The target is the divalent-cation tolerance protein CutA from Desulfomicrobiaceae.

Target sequence: MAAHVILYVTVPDEATAKTVGRALLENREAACVNILPGMRSMYWWEDAIEEAQEVVLVVKTCRHVVEAARQRIVAMHPYAVPCVIGWDMHYGHPPFLEWLEDQCAAAHQG

Starting nanobody, with residues numbered sequentially along the chain: QVQLVESGGGLVQAGGSLRLSCTASGRTSSIHKMAWFRQAPGKEREFLATVWWSDGSTYYMDSVKGRFTISRDKGKNTVYLQMDSLKPEDTAVYYCTAVELRPKSNFYWGQGTQVTVSS

Predicted complex (target, then binder):
Amino acid sequence: MAAHVILYVTVPDEATAKTVGRALLENREAACVNILPGMRSMYWWEDAIEEAQEVVLVVKTCRHVVEAARQRIVAMHPYAVPCVIGWDMHYGHPPFLEWLEDQCAAAHQG
Amino acid sequence: QVQLVESGGGLVQAGGSLRLSCTASGRTSSIHKMAWFRQAPGKEREFLATVWWSDGSTYYMDSVKGRFTISRDKGKNTVYLQMDSLKPEDTAVYYCTAVELRPKSNFYWGQGTQVTVSS
């Protein structure tokens, strides 16, 4: 399993993305986050396709803190069943990956 | 619609305790979880703790873990925040929120209750 993980998180607005993103960074559960506004989602709900405008929060983090990050995101999230999914980084610029690990290292001090 | 009303705020000396309450009314049968946030003057709103409505499980931010306790009473549609070992930096307006069990929603917010911790 890769040491570096990307989480793809959807939220209702930029304010939510900022609040969650800041909390992850402050707790060393992410090295950086990207906030991508202007996402439109379509999804099934009660036999109809619904639409919503949302924001994507991309979280760049490490394996050893990713479960803590997931739990924090879910606890702070205004959705009952939020989208929090992830995948491994199979390739990256080595100095960036090293920096990413350094940012997440302090989360194990508590 | 869900309406939330906080109470229990006030002035307390450092080291003291205070218990906040937030009662939900209206369409309360769909509540999935409730949470507390706070906002100090000139600062961004800060998430503190969540309680899930069905099983009572909880999550706390590190800044308040061990000092604050969130709990709920389903029969009264009320969430509580017991605040112990209060510090001047805990001075803020405290807001309760609720989330309904539905796929895309946002928080319902109360109007807030002031907590002032004097040194």

Every structure here is a computed model and every verdict on binding is read from such models; nothing has been measured in the laboratory.

Following Y59G/V99L, the target is predicted to be bound far worse than by the parent, here the starting nanobody. Y59, in CDR2, lies against the target's Q71, R72 and A75 and hydrogen-bonds to R72. V99, in CDR3, fills a small nonpolar contact with P78, Y79 and A80. In the mutant neither new residue can be placed reliably against the target. Glycine has no side chain with which to replace the tyrosine's contacts, which probably hurts, but the two changes come together and the loss can't be divided between them. The parent stays as it was.

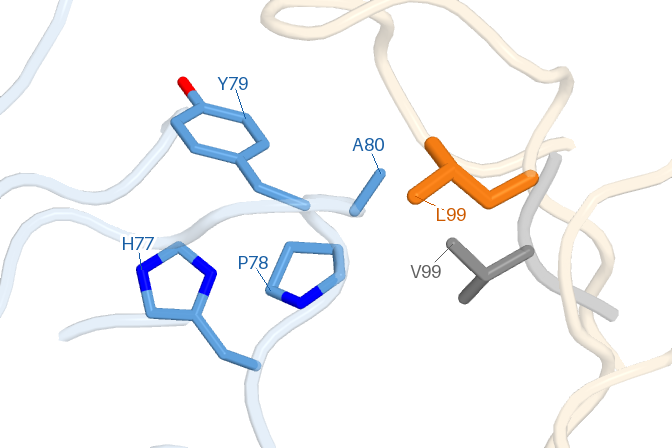
V99L beside target residues H77, P78, Y79 and A80, with the old side chain in gray, the new one in orange and the target's residues in blue. In every panel, a dashed line is a polar contact in that particular model; the text goes by what most predictions agree on, which may be fewer bonds.

Checked in silico, H32Y/K33M looks like a large binder downgrade. Both positions are in CDR1. In the parent, H32 touches A80 and its side chain hydrogen-bonds to that residue's backbone, while the K33 side chain hydrogen-bonds to the backbone of V74 and H77. The model gives no dependable position for Y32 or M33. Methionine can't form the hydrogen bonds that lysine makes, a likely part of the problem, though the pairing leaves the share of H32Y unknown. The parent is unchanged.

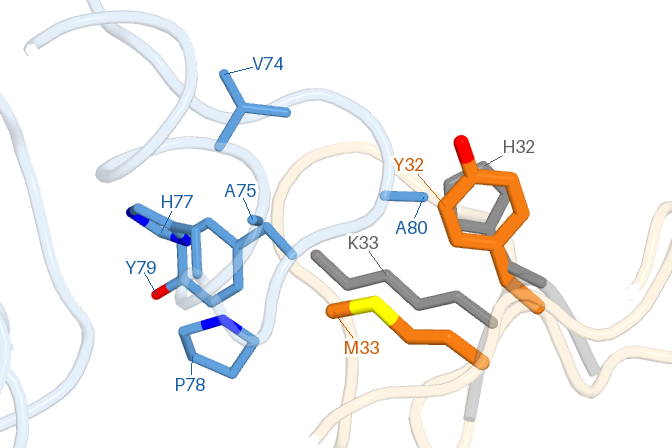
H32Y and K33M near target residues V74, A75, H77, P78, Y79 and A80.

S105T is predicted to make binding stronger, by a plain margin. Residue 105 is in CDR3, where the parent's serine hydrogen-bonds through its side chain to the backbone of P78. The threonine loses that bond and only grazes P78 and Y79. The gains are at its neighbors: R102 forms a salt bridge with the target's E50, K104 reaches A52, and N106 touches P12. These new contacts, the charge pairing above all, may outweigh the lost hydrogen bond. The mutant becomes the parent, so T105 is carried forward.

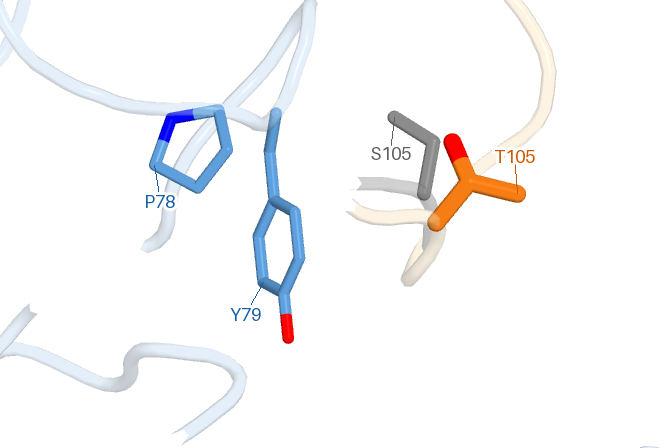
S105T beside target residues P78 and Y79.

With V99I in place, the binder appears, in the predictions, to underperform the parent by a wide margin. This change tests the CDR3 valine alone. I99 keeps the same three neighbors, P78, Y79 and A80, so the damage shows up elsewhere: N106 loses both its contact with P12 and its hydrogen bond to D13, and F107 moves off H77. The isoleucine is slightly larger than valine, and one inference is that the extra bulk disturbs the rest of the loop. The parent keeps V99.

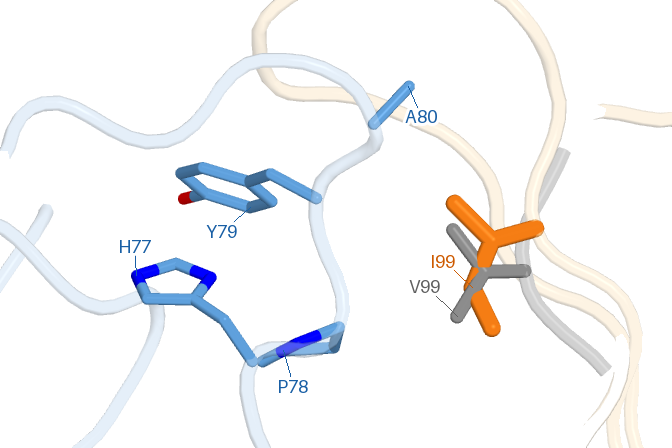
V99I beside target residues H77, P78, Y79 and A80.

With R102N, the binder appears to bind the target much less tightly, according to the models. R102, in CDR3, lies against W45 and forms a salt bridge with E50. N102 still touches W45, but the salt bridge is gone. Asparagine is polar yet uncharged, so it can't pair with the glutamate as arginine does; that missing charge is the likeliest reason for the drop. The parent keeps R102.

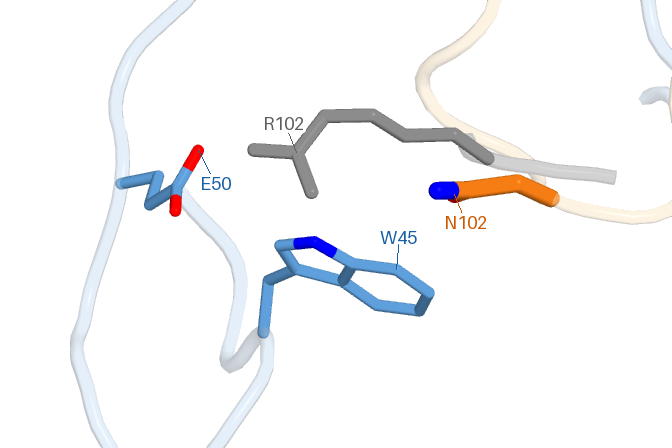
R102N beside target residues W45 and E50.

K104Q renders the binder far less sticky toward the target, by prediction. K104, also in CDR3, rests against Y43, A52, E54 and Y79 and forms a salt bridge with E54. Q104 holds on to Y43, A52 and Y79 but loses E54, and the neighboring R102 loses its own salt bridge with E50. Glutamine is fairly long and polar but carries no charge, which suggests that reach alone doesn't satisfy this acidic spot. The parent keeps K104.

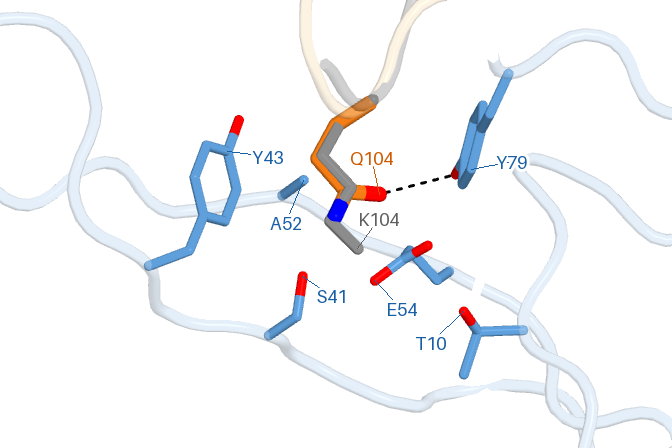
K104Q among target residues T10, S41, Y43, A52, E54 and Y79.

Following P103A, the target is predicted to be bound worse than by the parent, a plain loss. P103 sits in CDR3 between the two basic residues and lies against the aromatic pair Y43 and W45. A103 keeps only a marginal contact with W45. T105 gains a contact with Y79, but H32 loses its hydrogen bond to A80, and R102 lets go of both W45 and E50. Alanine offers less nonpolar surface than proline, which may be why the aromatic contact weakens. The parent keeps P103.

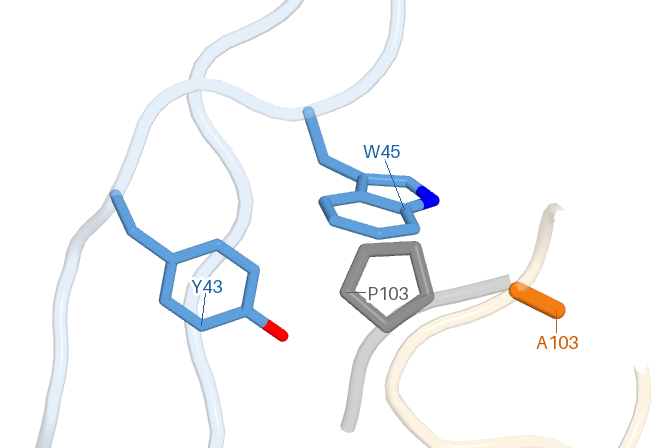
P103A beside target residues Y43 and W45.

Checked in silico, T50L looks like a large binder downgrade. T50 is in CDR2, and its side chain hydrogen-bonds to the backbone of A75. L50 touches A75 but can't make that bond, because its side chain is purely nonpolar. K33 picks up a hydrogen bond to the backbone of A75, yet H32 loses its bond to A80, V99 loses contact with A80, and R102 leaves W45. The replacement bond from K33 apparently doesn't make up for these losses. The parent keeps T50.

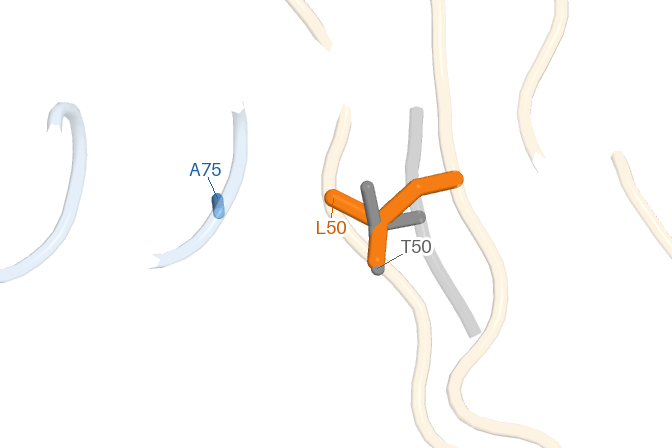
T50L beside target residue A75.

N106Q is predicted to make binding much weaker. N106, in CDR3, touches P12 and hydrogen-bonds to D13, both in a loop of the target. Q106 loses both and ends up with only a glancing contact with P78. Glutamine carries the same amide group as asparagine on a longer side chain, so the extra length is the probable culprit: the chemistry is right, but the fit isn't. The parent keeps N106.

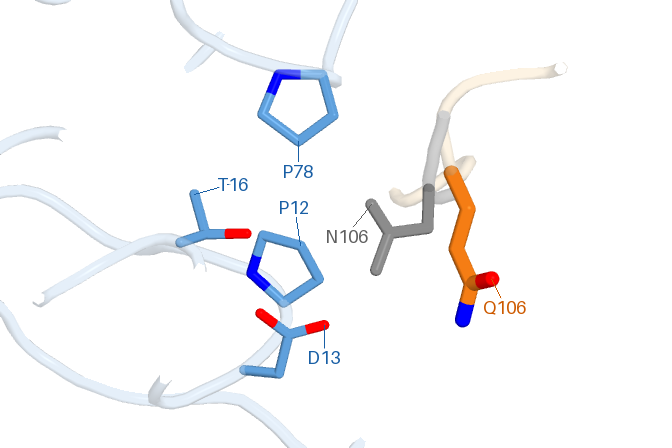
N106Q near target residues P12, D13, T16 and P78.

With H32I/V99H in place, the binder appears, in the predictions, to underperform the parent by a wide margin. The first change puts a nonpolar side chain in CDR1 where H32 contacts A80 and hydrogen-bonds to its backbone. The second puts a polar ring in CDR3 where V99 meets P78, Y79 and A80. Neither new side chain settles into a reliable position in the model. Histidine is a poor match for the nonpolar contact that valine makes, but the pair can't show which change does more harm. The parent is unchanged.

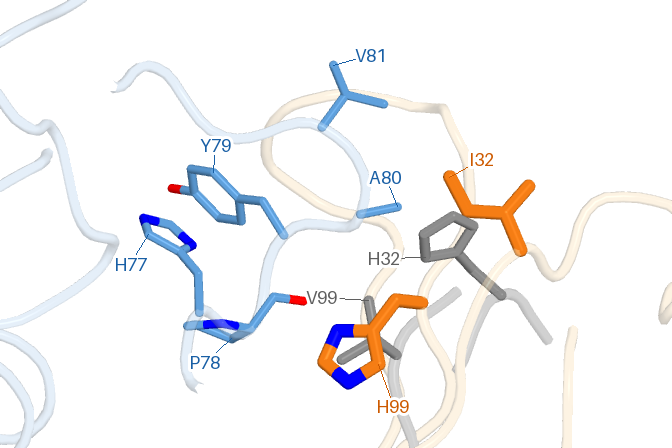
H32I and V99H near target residues H77, P78, Y79, A80 and V81.

With L101I/N106A, the binder appears to bind the target less tightly, a plain drop in the predictions. Both residues are in CDR3. L101 only skims W45 and A80, and I101 keeps just the A80 side of that. N106 has more to lose: A106 gives up the contact with P12 and the hydrogen bond to D13, leaving a slight touch on P78. Alanine has no polar group to offer D13, so N106A is the more likely source of the trouble, though this mutant doesn't isolate it. The parent keeps L101 and N106.

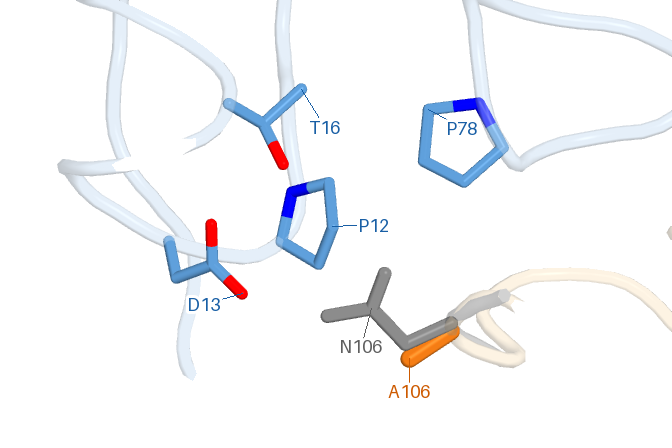
N106A near target residues P12, D13, T16 and P78.

R102S renders the binder far less sticky toward the target, by prediction. This is the same CDR3 arginine that pairs with E50 and lies against W45. S102 loses both and merely brushes A80. The effect spreads, with P103 leaving Y43, K104 leaving A52 and N106 leaving P12. Serine is small and uncharged, so it probably can't replace either the arginine's reach or its charge. The parent keeps R102.

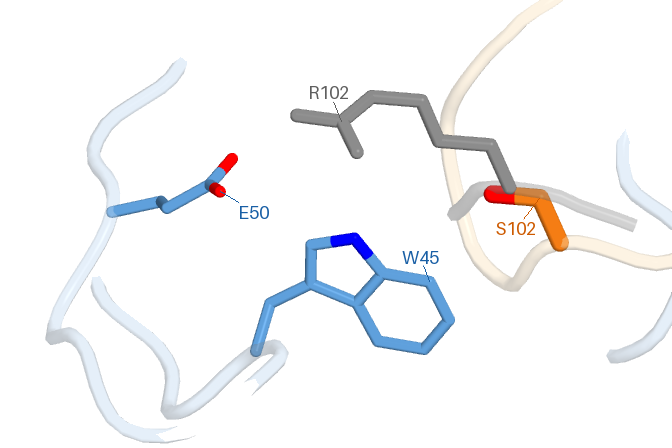
R102S beside target residues W45 and E50.

Following Y59H/N106D, the target is predicted to be bound far worse than by the parent. In CDR2, H59 still lies against Q71, R72 and A75, but the hydrogen bond to R72 is lost. In CDR3, D106 replaces an asparagine that hydrogen-bonds to D13, and so places a negative charge close to another one. M61 gains a contact with A23, while R102 loses W45 and E50 and K104 loses A52. Repulsion between the two aspartates is a reasonable suspect, but the changes aren't separated. The parent keeps Y59 and N106.

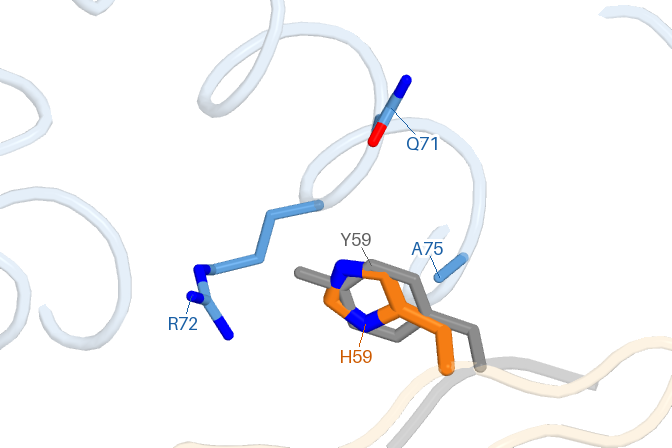
Y59H beside target residues Q71, R72 and A75.

Checked in silico, K104N looks like a large binder downgrade. In the parent, the CDR3 lysine reaches Y43, A52, E54 and Y79 and forms its salt bridge with E54. N104 has no dependable position against the target. Asparagine is both shorter than lysine and uncharged, so it likely falls short on reach as well as on pairing with the glutamate. The parent keeps K104.

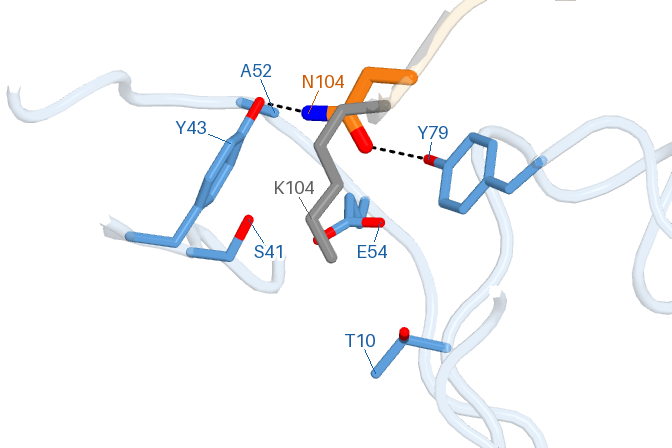
K104N among target residues T10, S41, Y43, A52, E54 and Y79.

R102Y is predicted to make binding much weaker. Here an aromatic ring takes the arginine's place in CDR3. Y102 still touches W45, but the salt bridge with E50 is gone. K104 gains a contact with W45 while giving up its packing against A52 and E54, and P103 loses Y43. Contact with the tryptophan survives, so the missing positive charge is again the simplest explanation. The parent keeps R102.

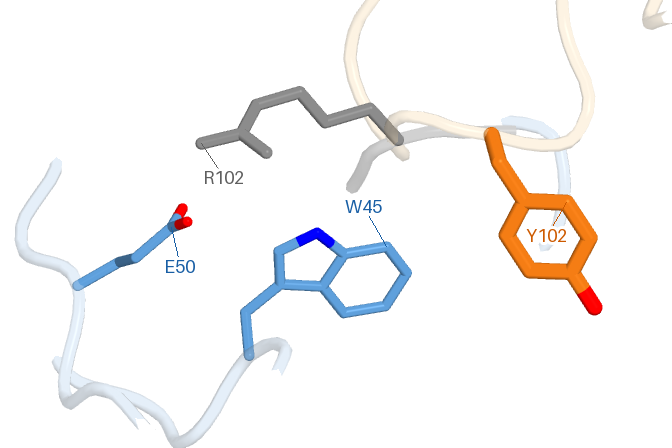
R102Y beside target residues W45 and E50.

With H32F/L101I in place, the binder appears, in the predictions, to outbind the parent by a plain margin. In CDR1, F32 gives up the histidine's hydrogen bond to the backbone of A80 but stays against that alanine. In CDR3, I101 keeps the same faint contacts with W45 and A80 that L101 had. A nonpolar ring may suit A80 well, but the listed contacts show no clear gain, and the two changes aren't tested apart, so the source of the improvement stays open. The mutant becomes the parent, now carrying F32, I101 and T105.

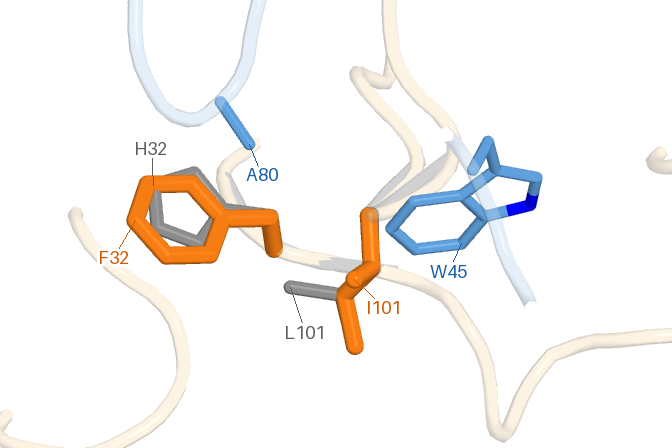
H32F and L101I near target residues W45 and A80.

With F32I/T105R, the binder appears to bind the target much less tightly, according to the models. I32, in CDR1, still rests against A80. R105, in CDR3, finds no steady partner, whereas T105 at least grazes P78 and Y79. Nearby, P103 loses Y43, and N106 loses both P12 and its hydrogen bond to D13. A large charged side chain with nothing to pair with may disturb the loop, but F32I could contribute too. The parent keeps F32 and T105.

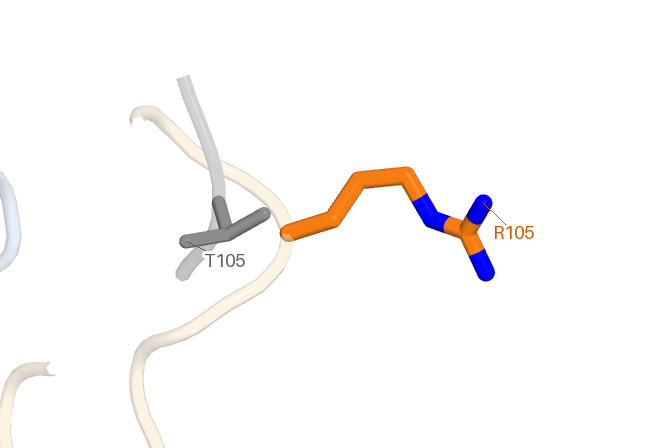
T105R, with no target residue close enough to be drawn.

P103G renders the binder far less sticky toward the target, by prediction. The CDR3 proline that lies against Y43 and W45 is replaced by a residue without a side chain, and G103 retains only a faint contact with W45. R102 loses both W45 and its salt bridge with E50, and K104 loses A52. Glycine is also more flexible than proline, so the loop may hold its shape less well, in addition to losing nonpolar surface. The parent keeps P103.

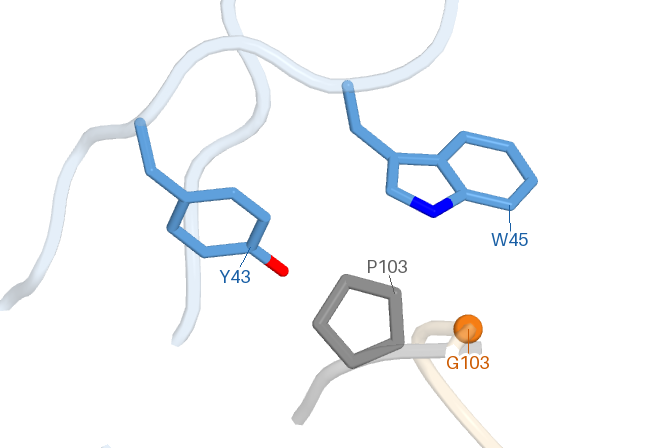
P103G beside target residues Y43 and W45.

The best design is therefore the parent that carries H32F, L101I and S105T, and it is predicted to bind far better than the starting nanobody.

Final nanobody: QVQLVESGGGLVQAGGSLRLSCTASGRTSSIFKMAWFRQAPGKEREFLATVWWSDGSTYYMDSVKGRFTISRDKGKNTVYLQMDSLKPEDTAVYYCTAVEIRPKTNFYWGQGTQVTVSS

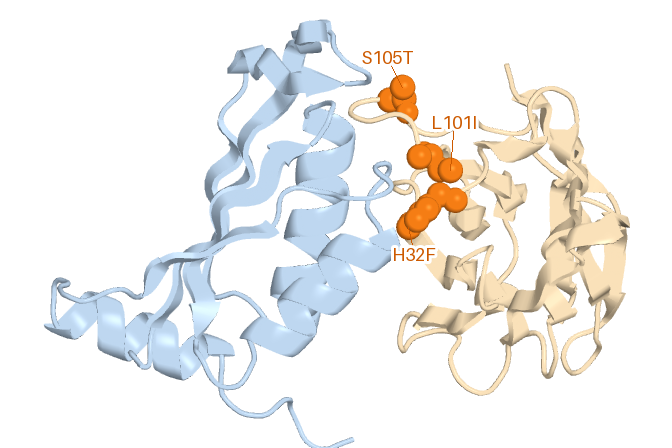
The whole final complex, with the target in pale blue, the binder in pale orange and the side chains of F32, I101 and T105 as orange spheres.

What this target wants, as far as the predictions go, is a CDR3 with two positive charges held in place. R102 answers E50 and K104 answers E54. Every replacement tried at either position is uncharged, and every one is predicted to be far worse, even where contact with the neighboring aromatics survives. Between them, P103 supplies nonpolar surface to Y43 and W45; alanine costs something there and glycine more, though they are tried on different parents.

At 106, the predictions favor asparagine, which reaches P12 and D13. Glutamine fails on its own, and alanine and aspartate appear only in losing pairs. An acidic residue facing D13 is best avoided. At 99, they favor valine against P78, Y79 and A80: isoleucine alone is already too much, while leucine and histidine are tried only alongside other changes. At 105, threonine is preferred to serine, and the one large charged residue tried there fails, again in a pair.

The other loops hold the target's helix and the turn after it. T50 is worth keeping for its hydrogen bond to A75, since leucine loses it and fares far worse. Y59 and K33 look valuable for their bonds to R72 and to the backbone of V74 and H77, but they are changed only in pairs, so that advice is less certain. Position 32 seems to accept phenylalanine against A80, while tyrosine and isoleucine there appear only in losing pairs. L101I is part of one winning pair and one losing pair, so its own effect is unknown.